# Fitting a helical minibinder to a GIY-YIG domain protein

The target was a putative SegE-like endonuclease from Enterobacterales, a protein with a GIY-YIG domain. The sequence used may represent only one domain of it.

Target: MWDMFFKDDWDISEVTDGNYSAFVYVIQFPDDGSFYFGFKQIFRRIKDAKKIKGSTVLNESDWKTYSSSSKTVQQRIDNGEHHTKHILWCFASNTEATLVETALIALYGTRYDCLNKAIMAKTKLRKDKGLQLDVIRRIMECF

Starting binder: RRRRAERRSPRSRRRRRRLRYFRRLYRYYRRLLEALSRNGNSDANREQIRELYKFLYRLQQLIAQ

Structure prediction before any mutation:
Amino acid sequence: MWDMFFKDDWDISEVTDGNYSAFVYVIQFPDDGSFYFGFKQIFRRIKDAKKIKGSTVLNESDWKTYSSSSKTVQQRIDNGEHHTKHILWCFASNTEATLVETALIALYGTRYDCLNKAIMAKTKLRKDKGLQLDVIRRIMECF
Amino acid sequence: RRRRAERRSPRSRRRRRRLRYFRRLYRYYRRLLEALSRNGNSDANREQIRELYKFLYRLQQLIAQ
């Protein structure tokens, strides 16, 4: 079950409203204070929201039941550990979502309580007038 | 209309002051947590670490508002 992290900025119904292709999330384990940043595509085979308007077939991914690509994080969840799942931000493109995910892992990944182990993503750097930097700064205020 | 942030309004200024205060507290208690984590796993340290994470989670929610 996903909740929105910034509840004054986002409602959960916006995730599938056709403006976004992917989201960046955080999973937190309150018992030991550990956390994990991740990325999830919202619709199958759609990497950019521009393609949603032209599509006659729009299938959601498994995002509602999805937890993590990390085997360790998924195993802890499957073992019944208390955890929270929050969507940090939704993005119009997978390129933007991947950039923000990568930045968060780089900022926090060497902390002892961060469960991310690597940055393996490749993404394009786009001139966006600081838009994604503003998103990163907003998230940094909370970690 | 939904805005991701309104800048420079009086309500935004008060919100930003509160945010700076909560963020300063978050950083202080995060440093304390890291220091306790380095000092070992006594029963008292484990309880204090748990309470610090509880407090940090409350600060996180306040900052995210």

The site mixed aromatic and charged residues. The 65-residue binder laid helix 1 beside target R111 to D113 and E141 to F143, and helix 2 against target F5, F6, Q28 to G33 and C142. Its N-terminal loop reached target W10 and W89.

Nothing was tested at the bench: all structures and effects on binding were computed. Each variant was built from, and compared with, the best design so far, called the incumbent.

## The two helices and the N-terminal loop

According to the model, R15E/E34I/I63V (in short form for binder R15->E/E34->I/I63->V) likely weakened binding. In helix 1, E15 removed a like-charge approach to target R138 but found no steady partner, while I34 packed on target Y112. In helix 2, the smaller V63 kept target C142 and lost E141. The pose shifted, and binder Y53 lost its hydrogen bond to target D113. No single change could be blamed.

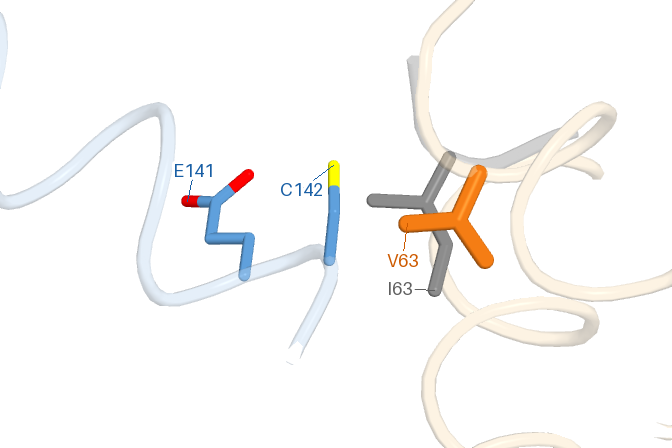
Binder I63->V near target E141 and C142, with the old side chain gray, the new one orange and target residues blue. Each close-up shows one of several predicted models, with close polar atoms joined by dashes; the description keeps to bonds found in a majority of the models.

For Y53->K/Q60->Y/Q65->K, the predicted binding outlook was strongly negative, and the model could not place the binder reliably. In helix 2, Y53 had rested on target D32 and G33 and hydrogen-bonded to D113. Binder Q60 had bonded to target Q28 and the C142 backbone, a geometry that a bulky tyrosine would probably struggle to copy. The terminal Q65 had made little contact.

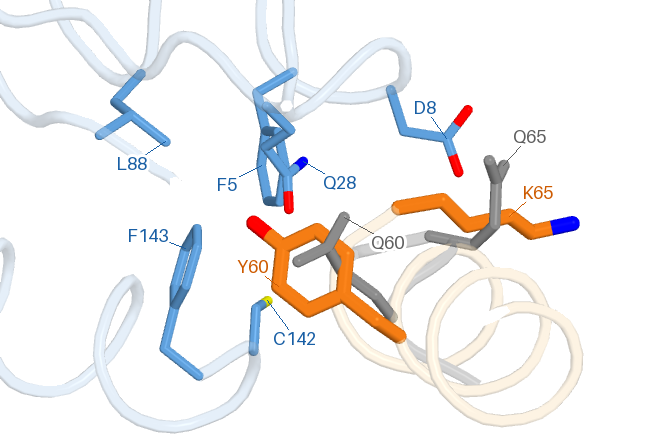
Binder Q60->Y/Q65->K laid onto the earlier pose, near target F5, D8, Q28 and C142.

The binder's loop was next altered by R3->S, and its modelled grip stayed about as it was. The arginine had only grazed target D9, so there was little to lose. Serine made no lasting contact, and binder R4 slipped off target W89.

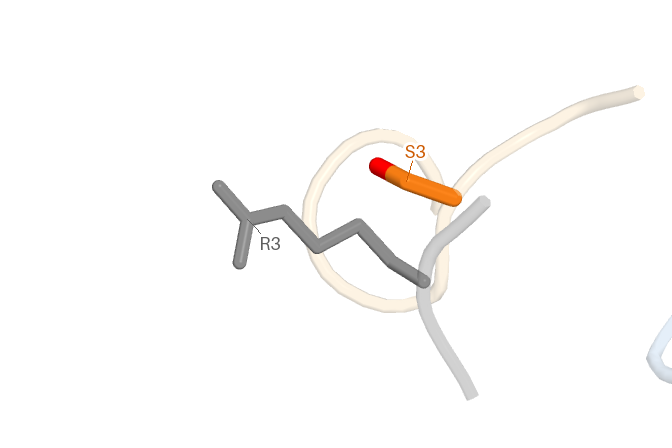
Binder R3->S, with no target residue close enough to draw.

The R2->K/Y57->L/A64->E variant's predicted affinity was far below the incumbent's, with no dependable pose. Loop residue R2 had lacked a steady partner, but in helix 2, Y57 had packed on target P30 and A64 on target F5 and F6. A charged glutamate against two phenylalanines was a plausible cause, though not an isolated one.

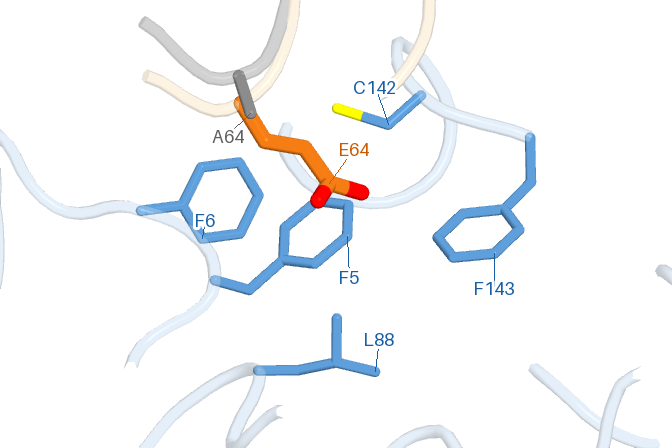
Binder A64->E laid onto the earlier pose, near target F5, F6 and C142.

The model suggested that R15->E/R30->D/I63->K greatly diminished binding, and it settled on no clear placement. Helix 1 residue R30 had formed a salt bridge with target D113, which aspartate would be expected to repel. Lysine at 63 also put a charge where isoleucine had packed on target E141 and C142. Either might have outweighed any relief at position 15.

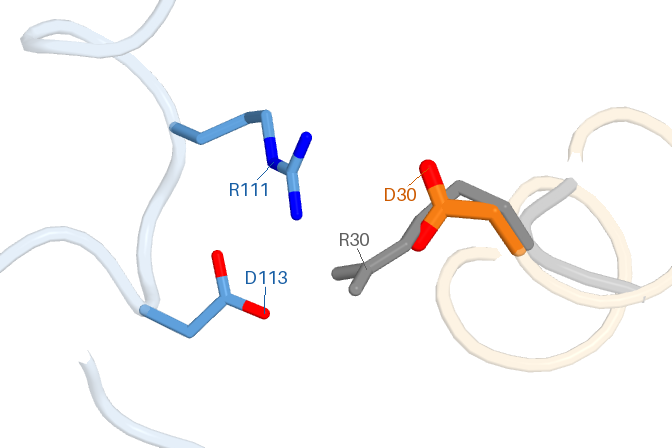
Binder R30->D laid onto the earlier pose, beside target R111 and D113.

## Around target R138 and C142

For L19->R in helix 1, the predicted outlook was positive. Leucine had scarcely reached target E141, whereas arginine packed against target R138. Although both are positive, arginines can stack their flat ends, which may have helped. Binder R15 also moved away from that target arginine, and binder E34 gained a salt bridge with target R111. This variant became the incumbent.

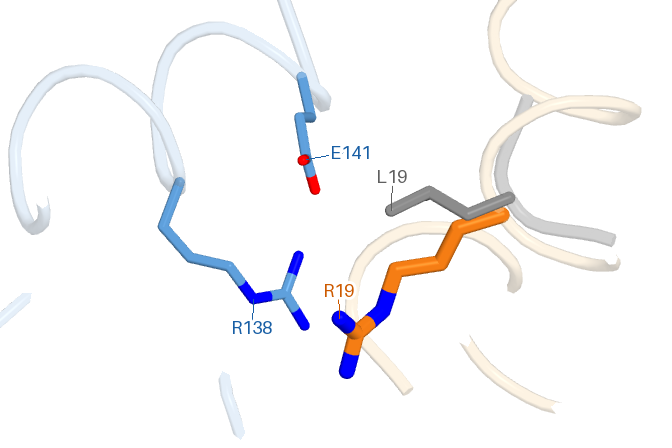
Binder L19->R beside target R138 and E141.

Changing Q60->E in helix 2 loosened the computed grip drastically, leaving no trustworthy pose. Glutamine had packed on target F5 and C142 and hydrogen-bonded to target Q28 and the C142 backbone. Glutamate is nearly the same shape, but it carries a charge and cannot donate a hydrogen bond. This lone change suggested that the pocket needed a neutral amide.

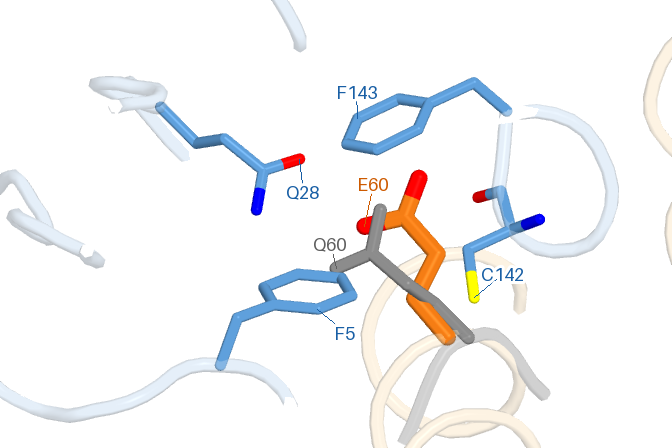
Binder Q60->E laid onto the earlier pose, among target F5, Q28, C142 and F143.

With R23->V in helix 1, affinity seemed about the same in the prediction. Valine packed on target E141 as arginine had, so a positive charge appeared unnecessary there. Binder Y26 gained contact with target C142, while binder Q60 stopped packing on it. The incumbent was retained.

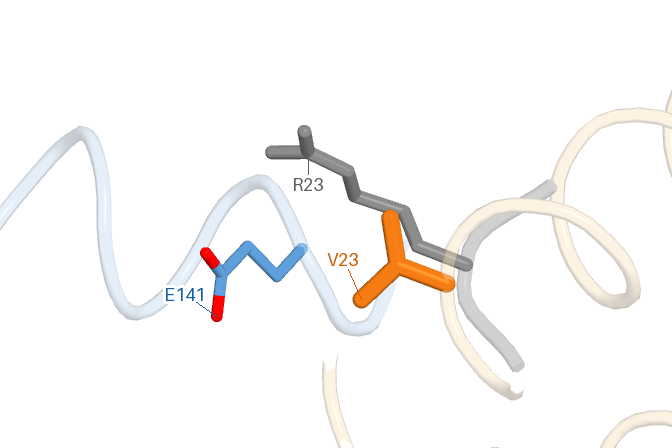
Binder R23->V beside target E141.

By the model's account, R7->H likely had little effect on binding. Neither side chain at this loop position engaged the target steadily. Binder R4 picked up a salt bridge with target D134, without evident benefit.

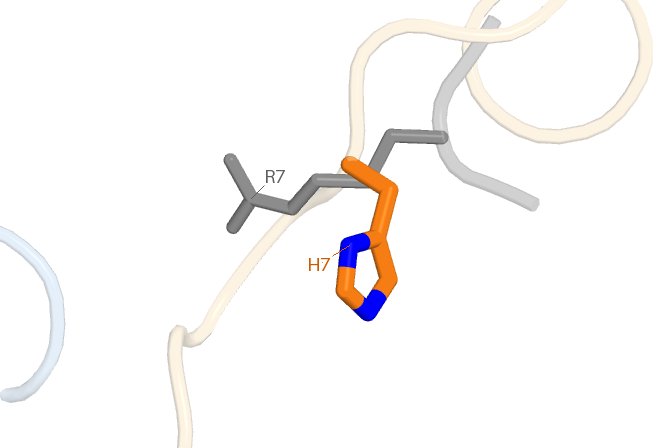
Binder R7->H, with no target residue near enough to show.

The computed outlook for R19->K/R50->Y/Q60->R was very poor, and the binder's position became uncertain. Lysine lacked the flat group that binder R19 could lay against target R138, and helix 2 residue R50 had only brushed target D31. Arginine at 60 placed a long, charged chain in the glutamine's pocket. Tyrosine, glutamate and arginine there had each accompanied loss of the pose, although only glutamate was tested alone.

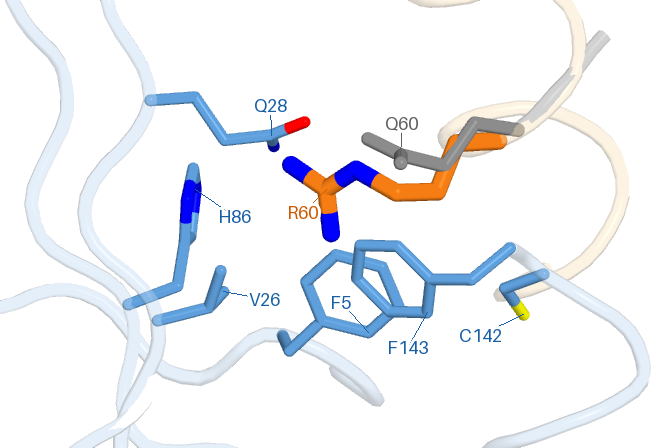
Binder Q60->R laid onto the earlier pose, near target F5, Q28, H86 and C142.

After R19->L/Y57->W/I63->L, the predicted grip was much looser. Restoring leucine at 19 gave up the packing on target R138. Binder W57 still lay on target Q28 and P30, while L63 kept target C142 and a backbone hydrogen bond to R138 but lost E141. Undoing the earlier gain probably contributed, but these contacts did not fully explain so large a drop.

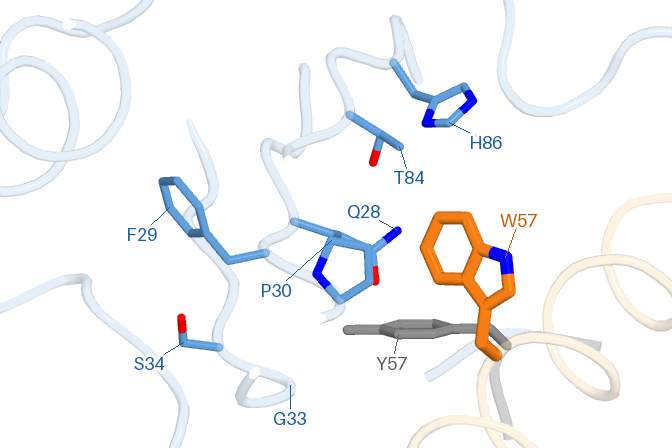
Binder Y57->W near target Q28, P30, T84 and H86.

## The N-terminal loop and the flanks of the helices

The R4->P/E34->D/I63->L variant's modelled affinity was higher than the incumbent's. Binder R4 had hydrogen-bonded to the target D9 backbone; proline instead nestled against target W89, D134, V135 and R138. Binder R2 took over the bond to D9 and packed on target W10, and binder R1 reached target L131. The rigid ring may have organized the loop.

In helix 1, D34 traded the salt bridge with target R111 for packing and a hydrogen bond with target Y112. Binder L63 again kept target C142 and lost E141. The credit could not be divided, and all three changes were carried forward.

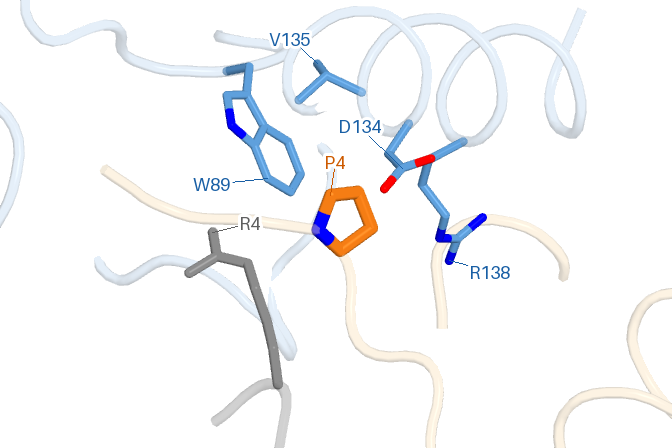
Binder R4->P, with the old binder laid onto the new pose, among target W89, D134, V135 and R138.

The model indicated that R30->Q in helix 1 likely reduced binding. Arginine had packed on target R111 and paired with target D113, whereas glutamine only skimmed target R111 and F143. Binder R2 and R3 also lost hydrogen bonds to the target. The salt bridge and packing apparently outweighed the nearby like charge.

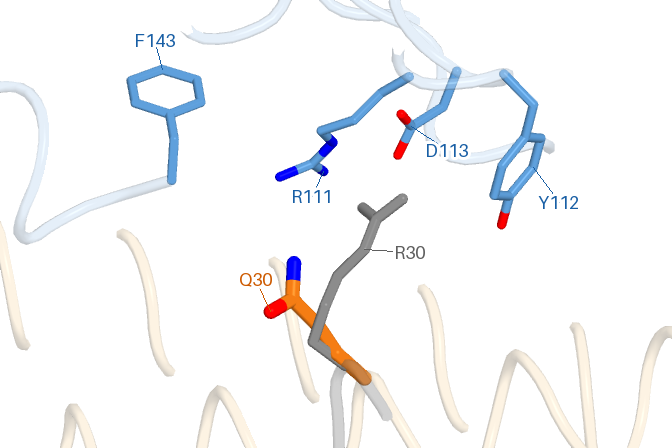
Binder R30->Q near target R111, Y112, D113 and F143.

For R1->P/E47->A/R50->K, the predicted outlook was neutral. Proline kept the packing on target L131 while shedding both a salt bridge with target E96 and a like-charge approach to target K50, effects that may have cancelled. In helix 2, position 47 stayed clear of the target, and position 50 remained at the fringe of target D31.

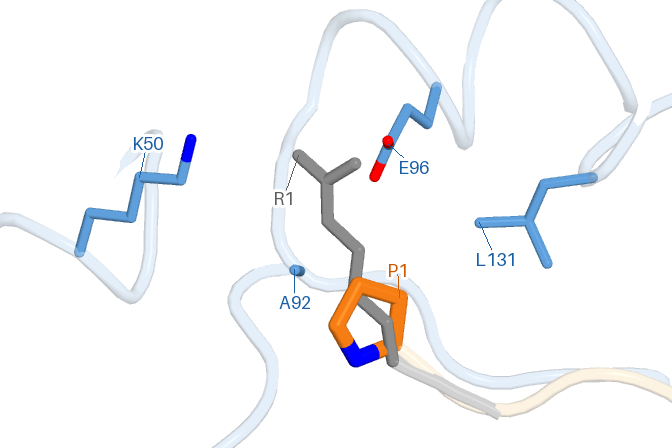
Binder R1->P near target K50, A92, E96 and L131.

The changes R1->P/S37->V/Y57->W left the computed grip essentially unaltered. Binder P1 again rested on target L131. In helix 1, V37 packed on target Y112 without serine's hydrogen bond, and in helix 2, W57 kept target Q28 while exchanging P30 for T84. Tryptophan could thus be accommodated, making it a less likely sole cause of the earlier large drop.

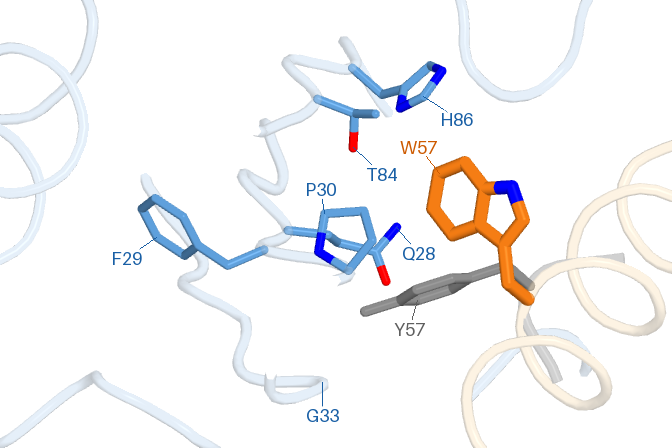
Binder Y57->W near target Q28, P30, G33 and T84.

The R27->M variant's predicted affinity roughly matched the incumbent's. Neither residue at this helix 1 position held a steady target contact. A new hydrogen bond from binder R30 to target Y112 brought no clear advantage.

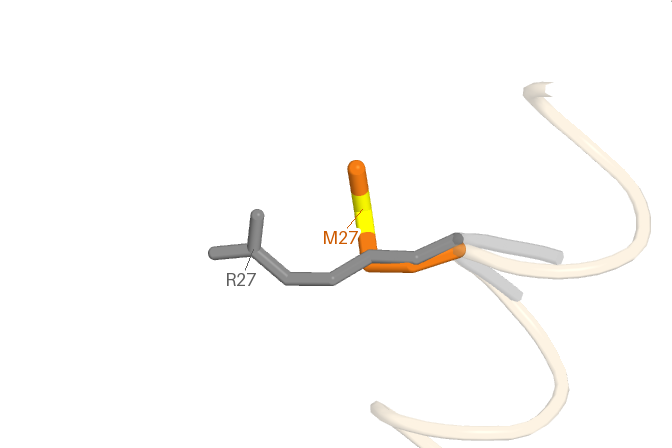
Binder R27->M, with no target residue within drawing range.

According to the model, L33->E in helix 1 likely impaired binding severely, and no convincing pose emerged. Leucine had touched target Y112 only lightly, so direct contacts did not explain the result. Glutamate may have been repelled by target D113, or may have disturbed the packing between the binder's helices.

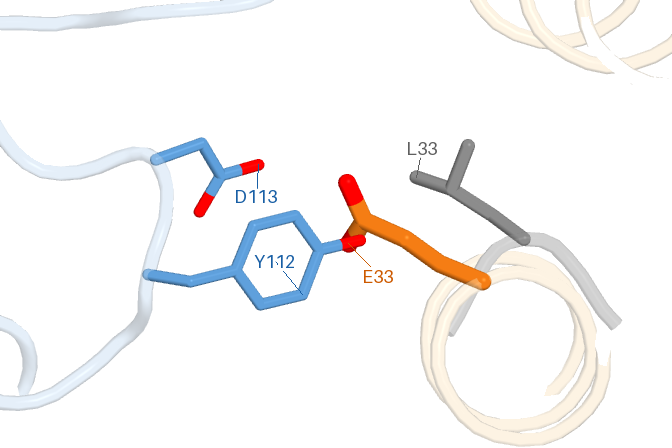
Binder L33->E laid onto the earlier pose, near target Y112 and D113.

For R1->P alone, the computed outlook was neutral. Contact with target L131 persisted, and the charge interactions with target E96 and K50 disappeared. This isolated change supported the view that the first residue's charge was dispensable.

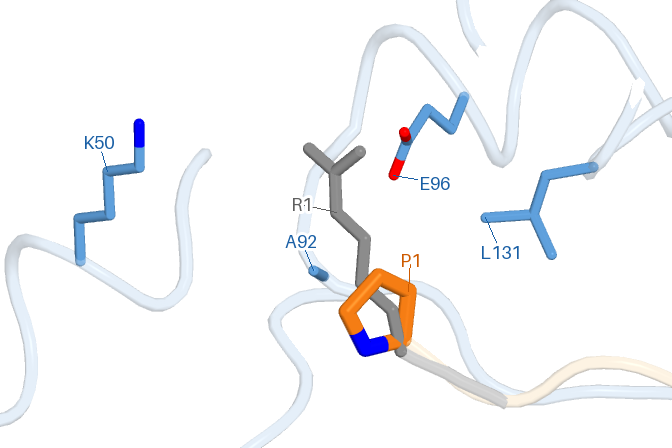
Binder R1->P beside target K50, E96 and L131.

The binder was altered by R3->Y/P4->V/R19->Y, and its predicted grip loosened. In the incumbent's loop, R3 now hydrogen-bonded to the backbone of target K129 and G130 and formed a salt bridge with target D134; tyrosine kept only the packing on L131. Binder V4 touched the same residues as proline, though without its rigidity. Binder Y19 hydrogen-bonded to target R138 and E141 but no longer packed on R138, and binder R23 lost bonds to the target backbone. The individual costs were unresolved.

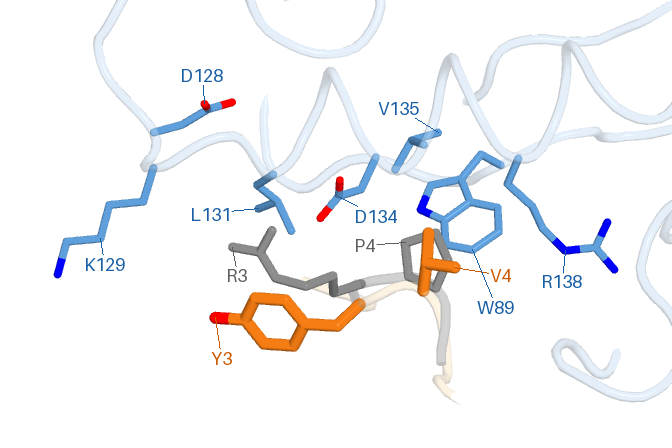
Binder R3->Y/P4->V near target W89, K129, L131, D134, V135 and R138.

## The resulting interface

The best design combined R4->P, L19->R, E34->D and I63->L. It was predicted to bind far better than the starting binder, with a confidently modelled interface.

Final binder: RRRPAERRSPRSRRRRRRRRYFRRLYRYYRRLLDALSRNGNSDANREQIRELYKFLYRLQQLLAQ

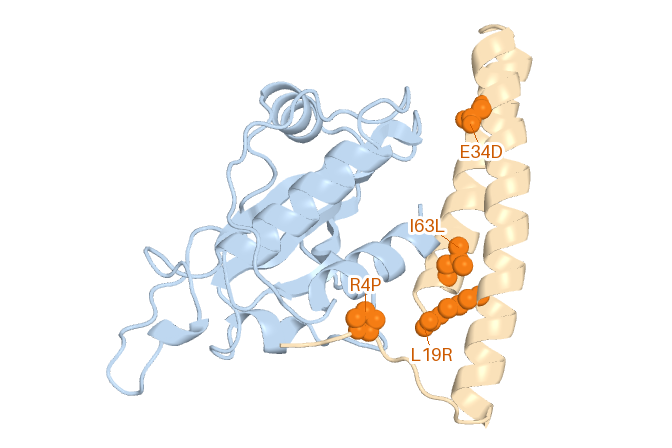
The final complex, with the target pale blue, the binder pale orange and side chains that differ from the start as orange spheres.

The predictions favored three binder side chains most directly: a neutral glutamine at 60 for target Q28 and the C142 backbone, arginine at 30 for target D113, and arginine at 19 against target R138. Supported only by combined changes were proline at 4 against target W89 and V135, aspartate at 34 beside target Y112, and leucine at 63 on target C142. The favored design also kept aromatic rings at binder 53 and 57, a small alanine at 64 against target F5 and F6, and loop arginines at 2 and 3 for target E14 and D134. Position 3 had been indifferent before the loop rearranged, a reminder that tolerance depends on context.

Binder positions 1, 7, 23 and 27 each accepted a single change with little predicted effect. The clearest things to avoid were glutamate at 60 or 33 and loss of the arginine at 30. Bulky residues at 60 and charges at 63 or 64 were also suspect, although they appeared only alongside other changes.